Minibinder design against an Azospirillum HK97 gp10 family phage protein

A helical tryptophan marked the binding site on the target, an HK97 gp10 family phage protein from Azospirillum. Around it lay hydrophobic helix faces, several arginines and a strand open to backbone pairing. All structures here were computer models, and every binding outcome was predicted from them rather than measured.

Target sequence: MSRSTVRGGNRLRRKLRRLPAVITAAVTDVIAKAAAEVHAEASRNMPVPGSHPYATGELQRKFRLFVSKDGLQARVGSWGKRRSRHIHLVEFGTAPHDIPMPDGGVIHHPGAPAQPFLLPAWQKARARFRVELRQAVGRALARESGGDAS

Starting binder, 82 residues: MYSKEEKLMKKFARLFQAMLSFFDSITFEISPSSGESHKDDKGGEVKPSDTEFTFMSENDVKEFKKILKIIEKFVDKIEEIA

Here is the predicted structure of the unmutated complex.
């Protein structure tokens, strides 16, 4: 049995057809903003070269923000073969210890203080992320239900 | 008494509530990094995996895309009725 087309039904179908794209755009925007905020805050709090034993400029050069092509994933930090190997030593510090030398000698390293910069930025963004997703999708749906740009 | 359109809109509203509930279930992943474990300046054990993270895991992306596909199928069913 075929129902005839109803004018209100066609308008509703057009609005609903747009929703997957509208929802995706809202989600990708929140992801990009949250990741950019973590990257910016962590970069601002990262020790300048010379201010910490492991702060040589490498942290800044190798601290990355990546957003996937579809915008649904983002990564902040340092990864891969060319990553910084010192972020955790700055973040958490290191106790005094001895460094054996290839020639049999020993260097006493006095340690380094913790200077957290990444985890605090990440924890702040994590606490807000779910709420911002819900709010952004809710606002996008409200705009679609209130308007018809046909 | 409810029209077919009202019943469909109610079903659609429940689907969106499921999506919002999915957002509450999203976890952040911390990706492993390389480096040696050490003791921090307070004597605590530290591993390199604490130094990087990812928004939306691969599984979270898959679940989100499944929800979007369900929305598309629902819209297709509305078109079949009309």
């Amino acid at each position: 049995m075929s129902r005839s087309t109803v004018r209100g039904g066609n308008r509703l179908r057009r609005k609903l057809r747009r929703l997957p794209a509208v929802i995706t755009a809202a989600v990708t925007d929140v992801i990009a903003k949250a990741a950019a905020e973590v990257h910016a805050e962590a970069s601002r709090n990262m020790p300048v070269p010379g201010s910490h034993p492991y702060a040589t400029g490498e942290l800044q050069r190798k601290f990355r923000l990546f957003v996937s092509k579809d915008g649904l994933q983002a990564r902040v930090g340092s990864w891969g073969k060319r990553r910084s190997r010192h972020i955790h030593l700055v973040e958490f510090g290191t106790a005094p210890h001895d460094i054996p030398m290839p020639d049999g000698g020993v260097i006493h390293h006095p340690g380094a203080p913790a200077q957290p910069f990444l985890l605090p930025a990440w924890q702040k963004a994590r606490a807000r992320f779910r709420v911002e997703l819900r709010q952004a999708v809710g606002r996008a749906l409200a705009r679609e239900s209130g308007g018809d740009a046909s | 008494m409810y029209s077919k359109e009202e019943k469909l809109m109610k079903k659609f509203a429940r689907l969106f509530q499921a999506m919002l509930s999915f957002f509450d279930s999203i976890t952040f992943e911390i990706s492993p990094s390389s480096g040696e474990s050490h003791k921090d300046d307070k004597g605590g054990e530290v591993k390199p995996s604490d130094t990087e993270f990812t928004f939306m895991s691969e599984n979270d992306v898959k679940e989100f895309k499944k929800i979007l596909k369900i929305i598309e199928k629902f819209v297709d069913k509305i078109e079949e009725i009309a």

The binder's first helix lay against target L19, I23, V27 and R134, and its second ran past target L72, P20 and R17. Between them, a loop and a strand reached target W122, the strand pairing with target A74 and V76. All swaps were in the binder. Each variant was made from the working design, the best so far, and compared with it.

Variant 1. Binding was modeled for D50T+F64H+E72N, which hurt it badly. Binder F64, in the second helix, had packed against target I23, V27 and L72, while binder E72 had rested on target P20 and binder D50 had no lasting contact. No reliable pose emerged. A polar histidine probably suited that greasy patch poorly, though the swaps were not separated. The start remained the working design.

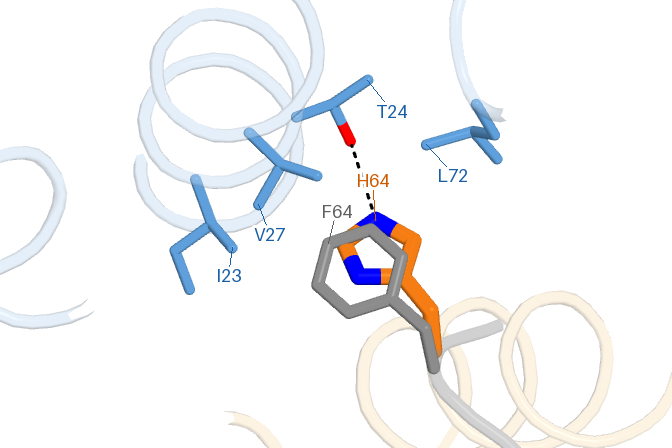
Binder F64H beside target I23, T24, V27 and L72, with the old side chain in gray, the new one in orange and target residues in blue. Dashes in these pictures mark polar contacts in a single prediction; the text goes by what most predictions agree on, which may be fewer bonds.

Variant 2. E36D+D41E was modeled and appeared to leave binding unaffected. Both swaps traded one acid for another in a binder loop, and neither position held on to the target before or after. They were not kept.

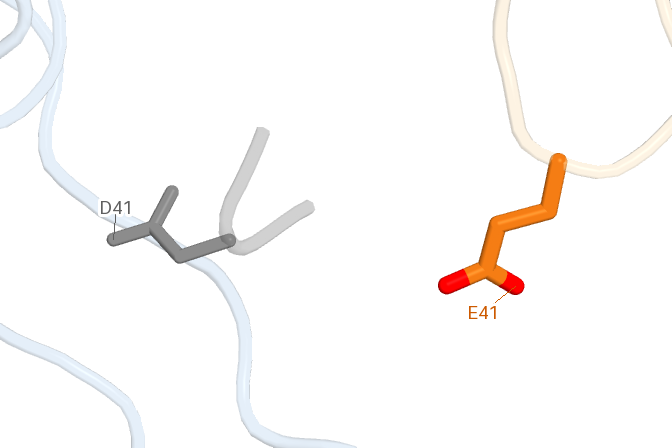
D41E, with the old binder overlaid on the new pose and no target residue near enough to draw.

Variant 3. Predicted affinity following F28M+I71V was maintained. The loop methionine covered target W122, R126 and F129 as the phenylalanine had, and also reached target R130, so a long, flexible hydrophobe seemed an adequate substitute. Binder V71 still met target P20, while binder F55 lost target V38. The working design stood.

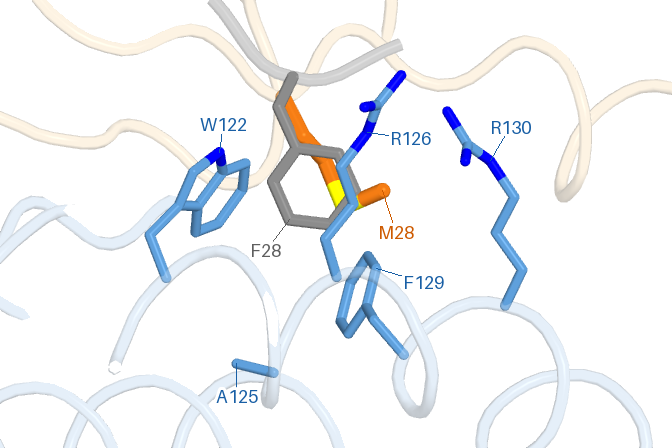
F28M among target W122, A125, R126, F129 and R130.

Variant 4. I26V+S34E+E36D had no effect on predicted binding. Binder V26, in a loop, preserved the packing on target F129 and the backbone hydrogen bond to target R130, and now packed on that arginine too. Binder E34 gained a backbone hydrogen bond to target R83, and binder D36 grazed target H88. The added contacts brought no evident benefit, and the swaps were dropped.

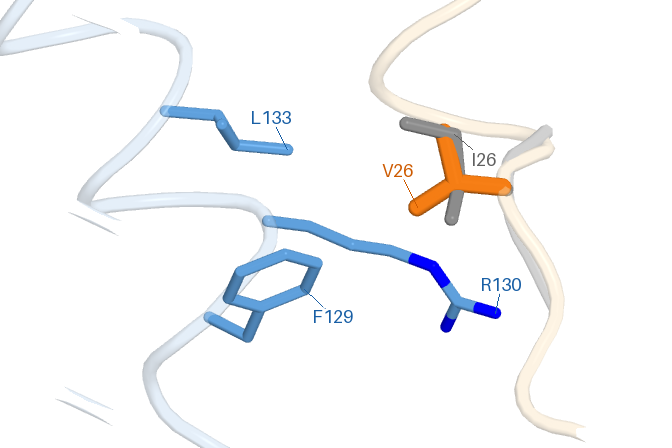
I26V next to target F129, R130 and L133.

Variant 5. H38S+V46W was binding-neutral in the model. The serine gave up binder H38's packing on target H88, which the new tryptophan only brushed. That loop contact therefore looked dispensable. Neither swap was retained.

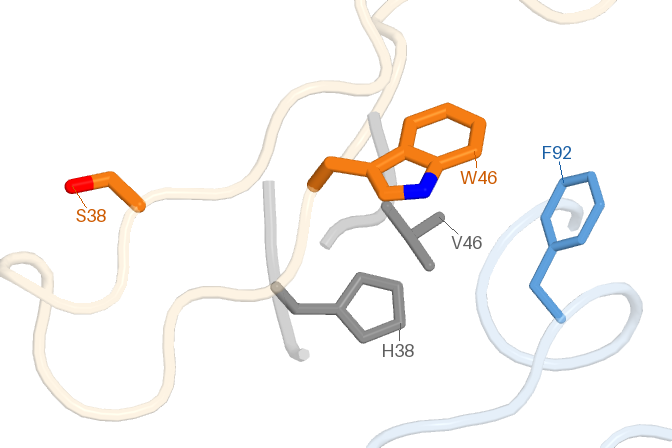
V46W and H38S near target F92, with the old binder overlaid on the new pose.

Variant 6. Binding was computed for I30S+E58F+F64A, which hurt it severely. Binder I30 had made no stable contact and binder E58 had only skimmed target Q73. Alanine removed the ring that covered target I23, V27 and L72, making it the likeliest cause, although the other swaps may have disturbed the fold. The complex could not be placed with confidence, and the variant was discarded.

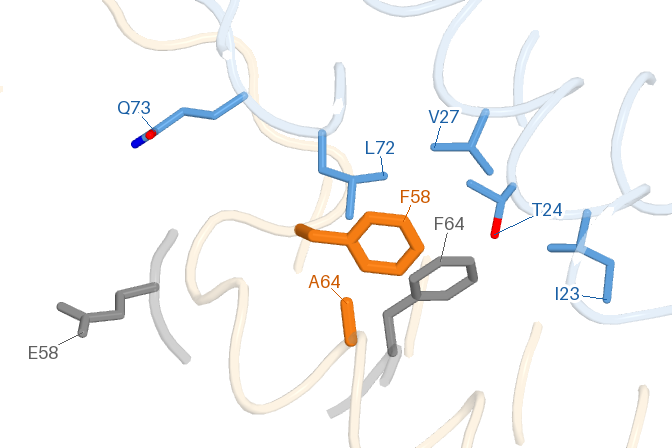
F64A and E58F with target I23, T24, V27, L72 and Q73.

Variant 7. The model of S21M+K39R+A82L appeared to bind as well as the working design. Binder position 21 stayed clear of the target, and position 39 shifted its faint contact from target T94 and A95 to H97, D98 and I99. The leucine at the binder's C terminus packed on target R13, to no apparent advantage. Nothing was carried forward.

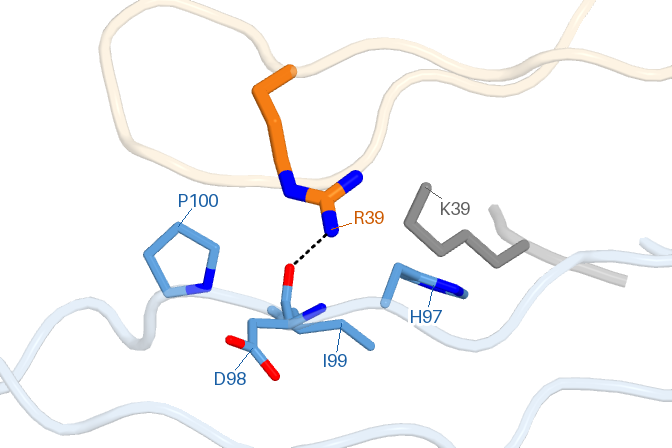
K39R near target H97, D98, I99 and P100, with the old binder overlaid on the new pose.

Variant 8. Computed affinity after E5D+F64Y+L68V held steady. The tyrosine kept a ring on target V27 and L72 and hydrogen-bonded to target T24, but let go of target I23. Binder V68 also lost target I23, while binder D5 picked up target L12. New contacts may have offset the lost packing. The working design was unchanged.

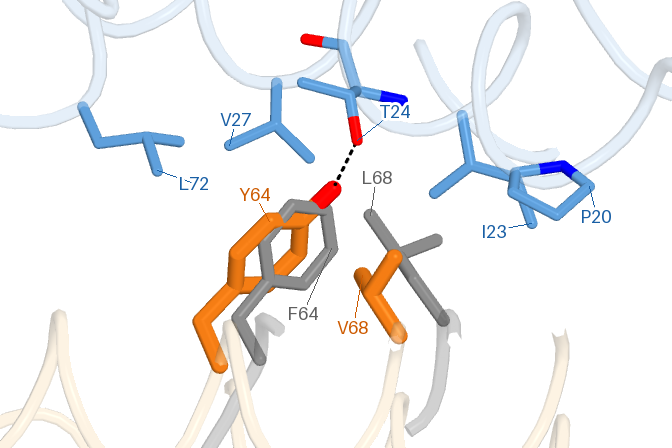
F64Y and L68V facing target P20, I23, T24, V27 and L72.

Variant 9. D41Q+F55H greatly weakened predicted binding. Binder F55, on the pairing strand, had filled a hydrophobic pocket of target A34, A35, V38, A74 and F129 while its backbone bonded to target A74. No dependable pose was found. Since binder position 41 had no steady contact and had tolerated glutamate, a polar ring in that pocket was the more plausible cause. The pair was rejected.

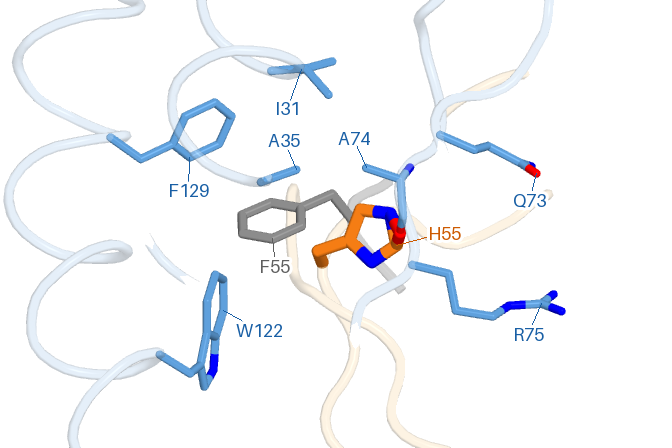
F55H among target I31, A35, Q73, A74, R75, W122 and F129.

Variant 10. F64Y+E72H was a predicted loss for binding. The tyrosine retained target I23, V27 and L72 and again bonded to target T24, and binder H72 still lay on target P20. Elsewhere, binder L68 lost target I23 and binder E79 lost target R13, which binder A82 picked up. The second helix may have shifted, but tyrosine had been tolerated in variant 8, and the contacts did not settle the cause. The start stayed in place.

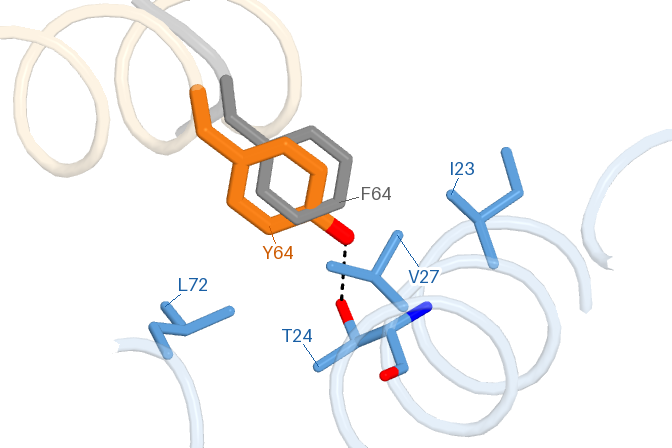
F64Y against target I23, T24, V27 and L72.

Variant 11. Binding was modeled for F16L+E52F+A82V, which helped it. On the binder strand, E52 had packed on target W79, and F52 spanned both target W79 and R75. An aromatic ring can lie against an indole and an arginine side chain alike, which may explain the gain, though no swap was isolated. Binder L16 kept the contact with target L141, and binder V82 made no lasting one. This became the working design.

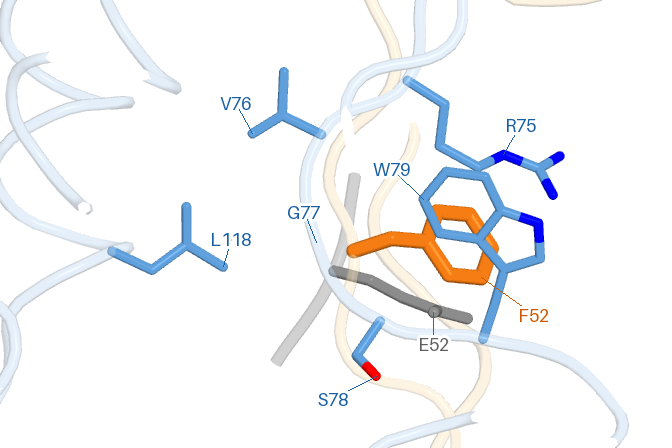
E52F alongside target R75, V76, G77, S78, W79 and L118.

Variant 12. S37E+E45S+E58R appeared in the model to leave binding as it was. Binder S45 forfeited the glutamate's salt bridge to target R85, binder E37 lost a light touch on target H88 and L89, and binder R58 still only skimmed target Q73. The loop salt bridge was probably worth little, as exposed ones often are. The swaps were set aside.

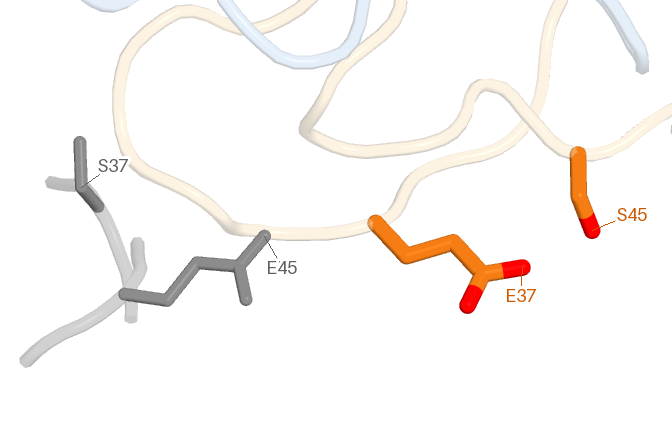
E45S and S37E, with the old binder overlaid on the new pose and no target residue within drawing range.

Variant 13. Expected affinity with E5K+F12M+P48T was unchanged. In the binder's first helix, M12 held target L16 but lost target L19, and K5 made no steady contact. In the loop, binder T48 hydrogen-bonded to target R83 and packed on target R85, much as the proline had. Variant 11 remained the working design.

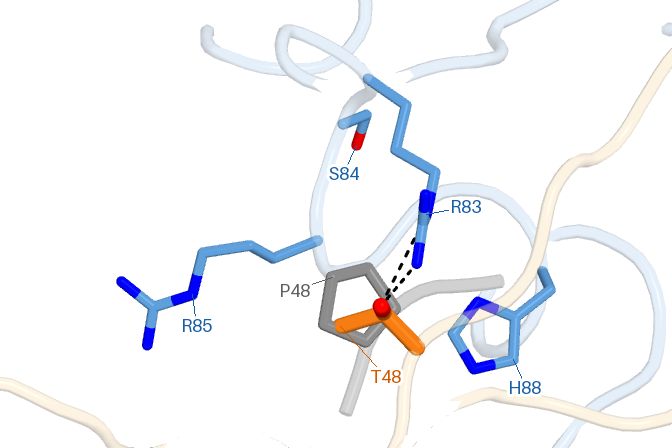
P48T near target R83, S84, R85 and H88.

Variant 14. F28V+F64S sharply weakened modeled binding. Binder F28 had covered target W122, R126, F129 and R130, and binder F64 had covered target I23, V27 and L72. No trustworthy pose remained. Both replacements were much smaller and presumably left hydrophobic surface bare, but their shares of the loss could not be told apart. Neither was adopted.

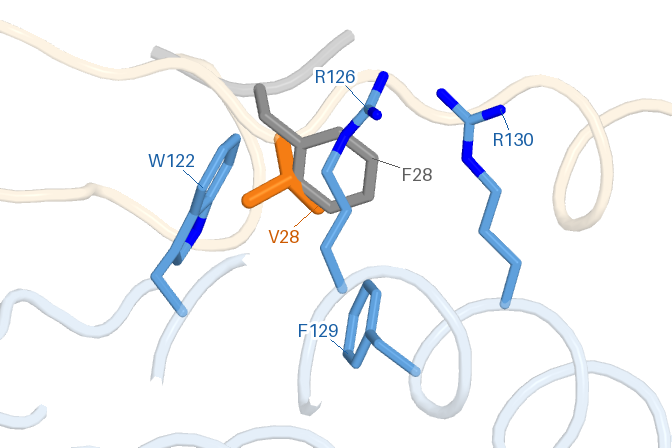
F28V with target W122, R126, F129 and R130.

Variant 15. F53I+E79I was a predicted gain for binding. Binder I53 kept the backbone pairing with target V76 and the packing on target L118 and W122, and it exchanged target L119 for V38 and V76. Its branched side chain, well suited to strands, may have fitted better. Near the end of the second helix, binder I79 gave up a salt bridge to target R17 but packed on target R13, L16 and R17, with a backbone hydrogen bond to R13. Covering the arginines' aliphatic stems may have been worth more than pairing charges. Either swap could have been responsible, and both entered the working design.

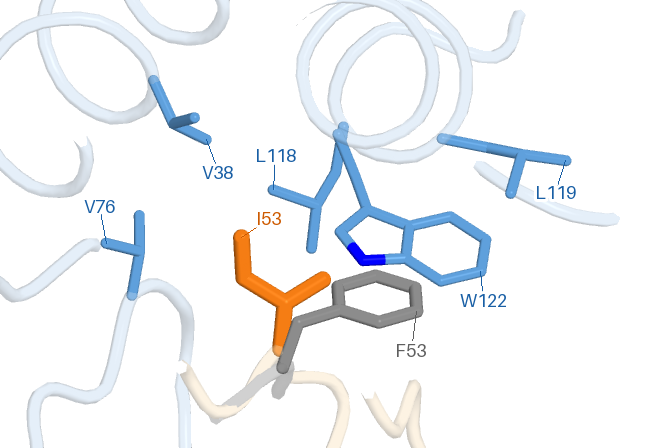
F53I among target V38, V76, L118, L119 and W122.

Variant 16. Binding was computed for L20N+F64Y+I78P, which hurt it considerably. Binder N20 still packed on target R134 but lost the backbone bond to it and the contact with target V137. Binder P78 left target L16, and neighboring binder I79 lost its bond to target R13, consistent with proline distorting the helix. The tyrosine bonded to target T24 and released I23, as in the neutral variant 8, so suspicion fell more on the other swaps. The variant was dropped.

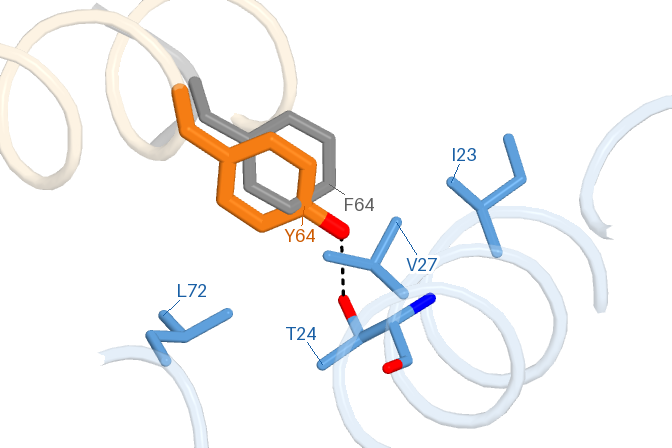
F64Y beside target I23, T24, V27 and L72.

Variant 17. E45P+S49T+V82L was modeled and seemed to make no difference to binding. In the loop, binder P45 packed on target H97 and binder T49 on target H88. Binder V82 had by now settled on target L12, and leucine added packing on target R13. Meanwhile binder F52 lost target G77 and binder F55 lost its packing on target A74, perhaps canceling any benefit. The working design stood.

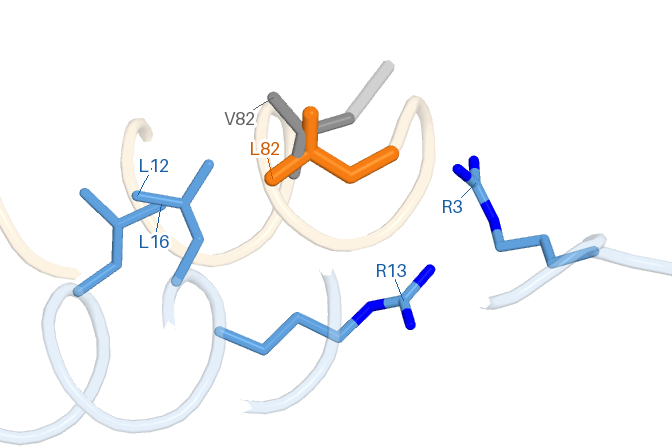
V82L near target R3, L12, R13 and L16.

Variant 18. Predicted affinity following S49T+V82L was maintained. Both residues made the same contacts as in variant 17, while binder I79 lost its backbone bond to target R13. The matching outcomes suggested that E45P had mattered little. These swaps were not kept.

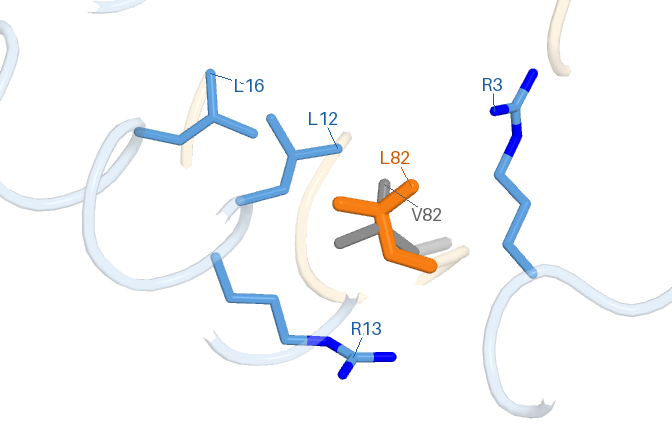
V82L, here without E45P, with target R3, L12, R13 and L16.

The best design overall was variant 15, which differed from the start by F16L+E52F+F53I+E79I+A82V. It was predicted to bind far better than the start, with a confidently modeled interface.

Final binder: MYSKEEKLMKKFARLLQAMLSFFDSITFEISPSSGESHKDDKGGEVKPSDTFITFMSENDVKEFKKILKIIEKFVDKIIEIV

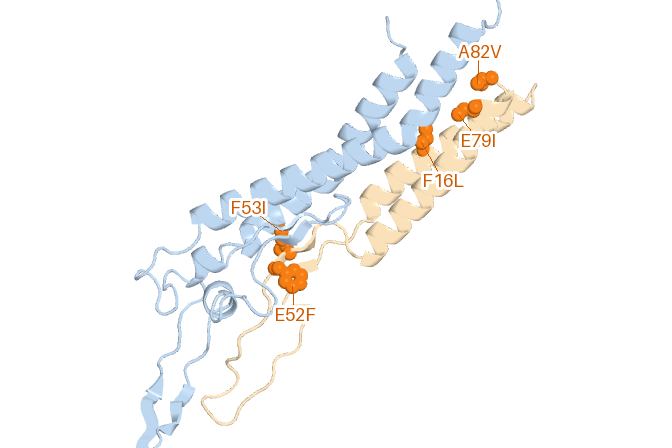
The whole final complex, with the target in pale blue, the binder in pale orange and side chains that differ from the start as orange spheres.

The predictions favored a binder strand paired with target A74 and V76 and lined with hydrophobic side chains: an aromatic at binder 52 over target R75 and W79, isoleucine at 53 against target L118 and W122, and phenylalanine at 55 in the pocket by target V38 and F129. They also favored a large hydrophobe, phenylalanine or methionine, at binder 28 beside target W122, and phenylalanine at binder 64 on target I23, V27 and L72, where tyrosine appeared in no improved variant. Nonpolar residues at binder 20 and 79 suited the stems of target R134, R13 and R17. Binder F23, and the salt bridges from binder D24 and K65 to target R134 and D70, persisted but were never varied.

The largest predicted losses accompanied histidine, alanine or serine at binder 64, histidine at 55, valine at 28, and asparagine at 20 with proline at 78. Each came with other swaps, so these were choices to avoid rather than proven causes. Extra contacts from the binder loop spanning positions 34 to 49 brought no predicted gain.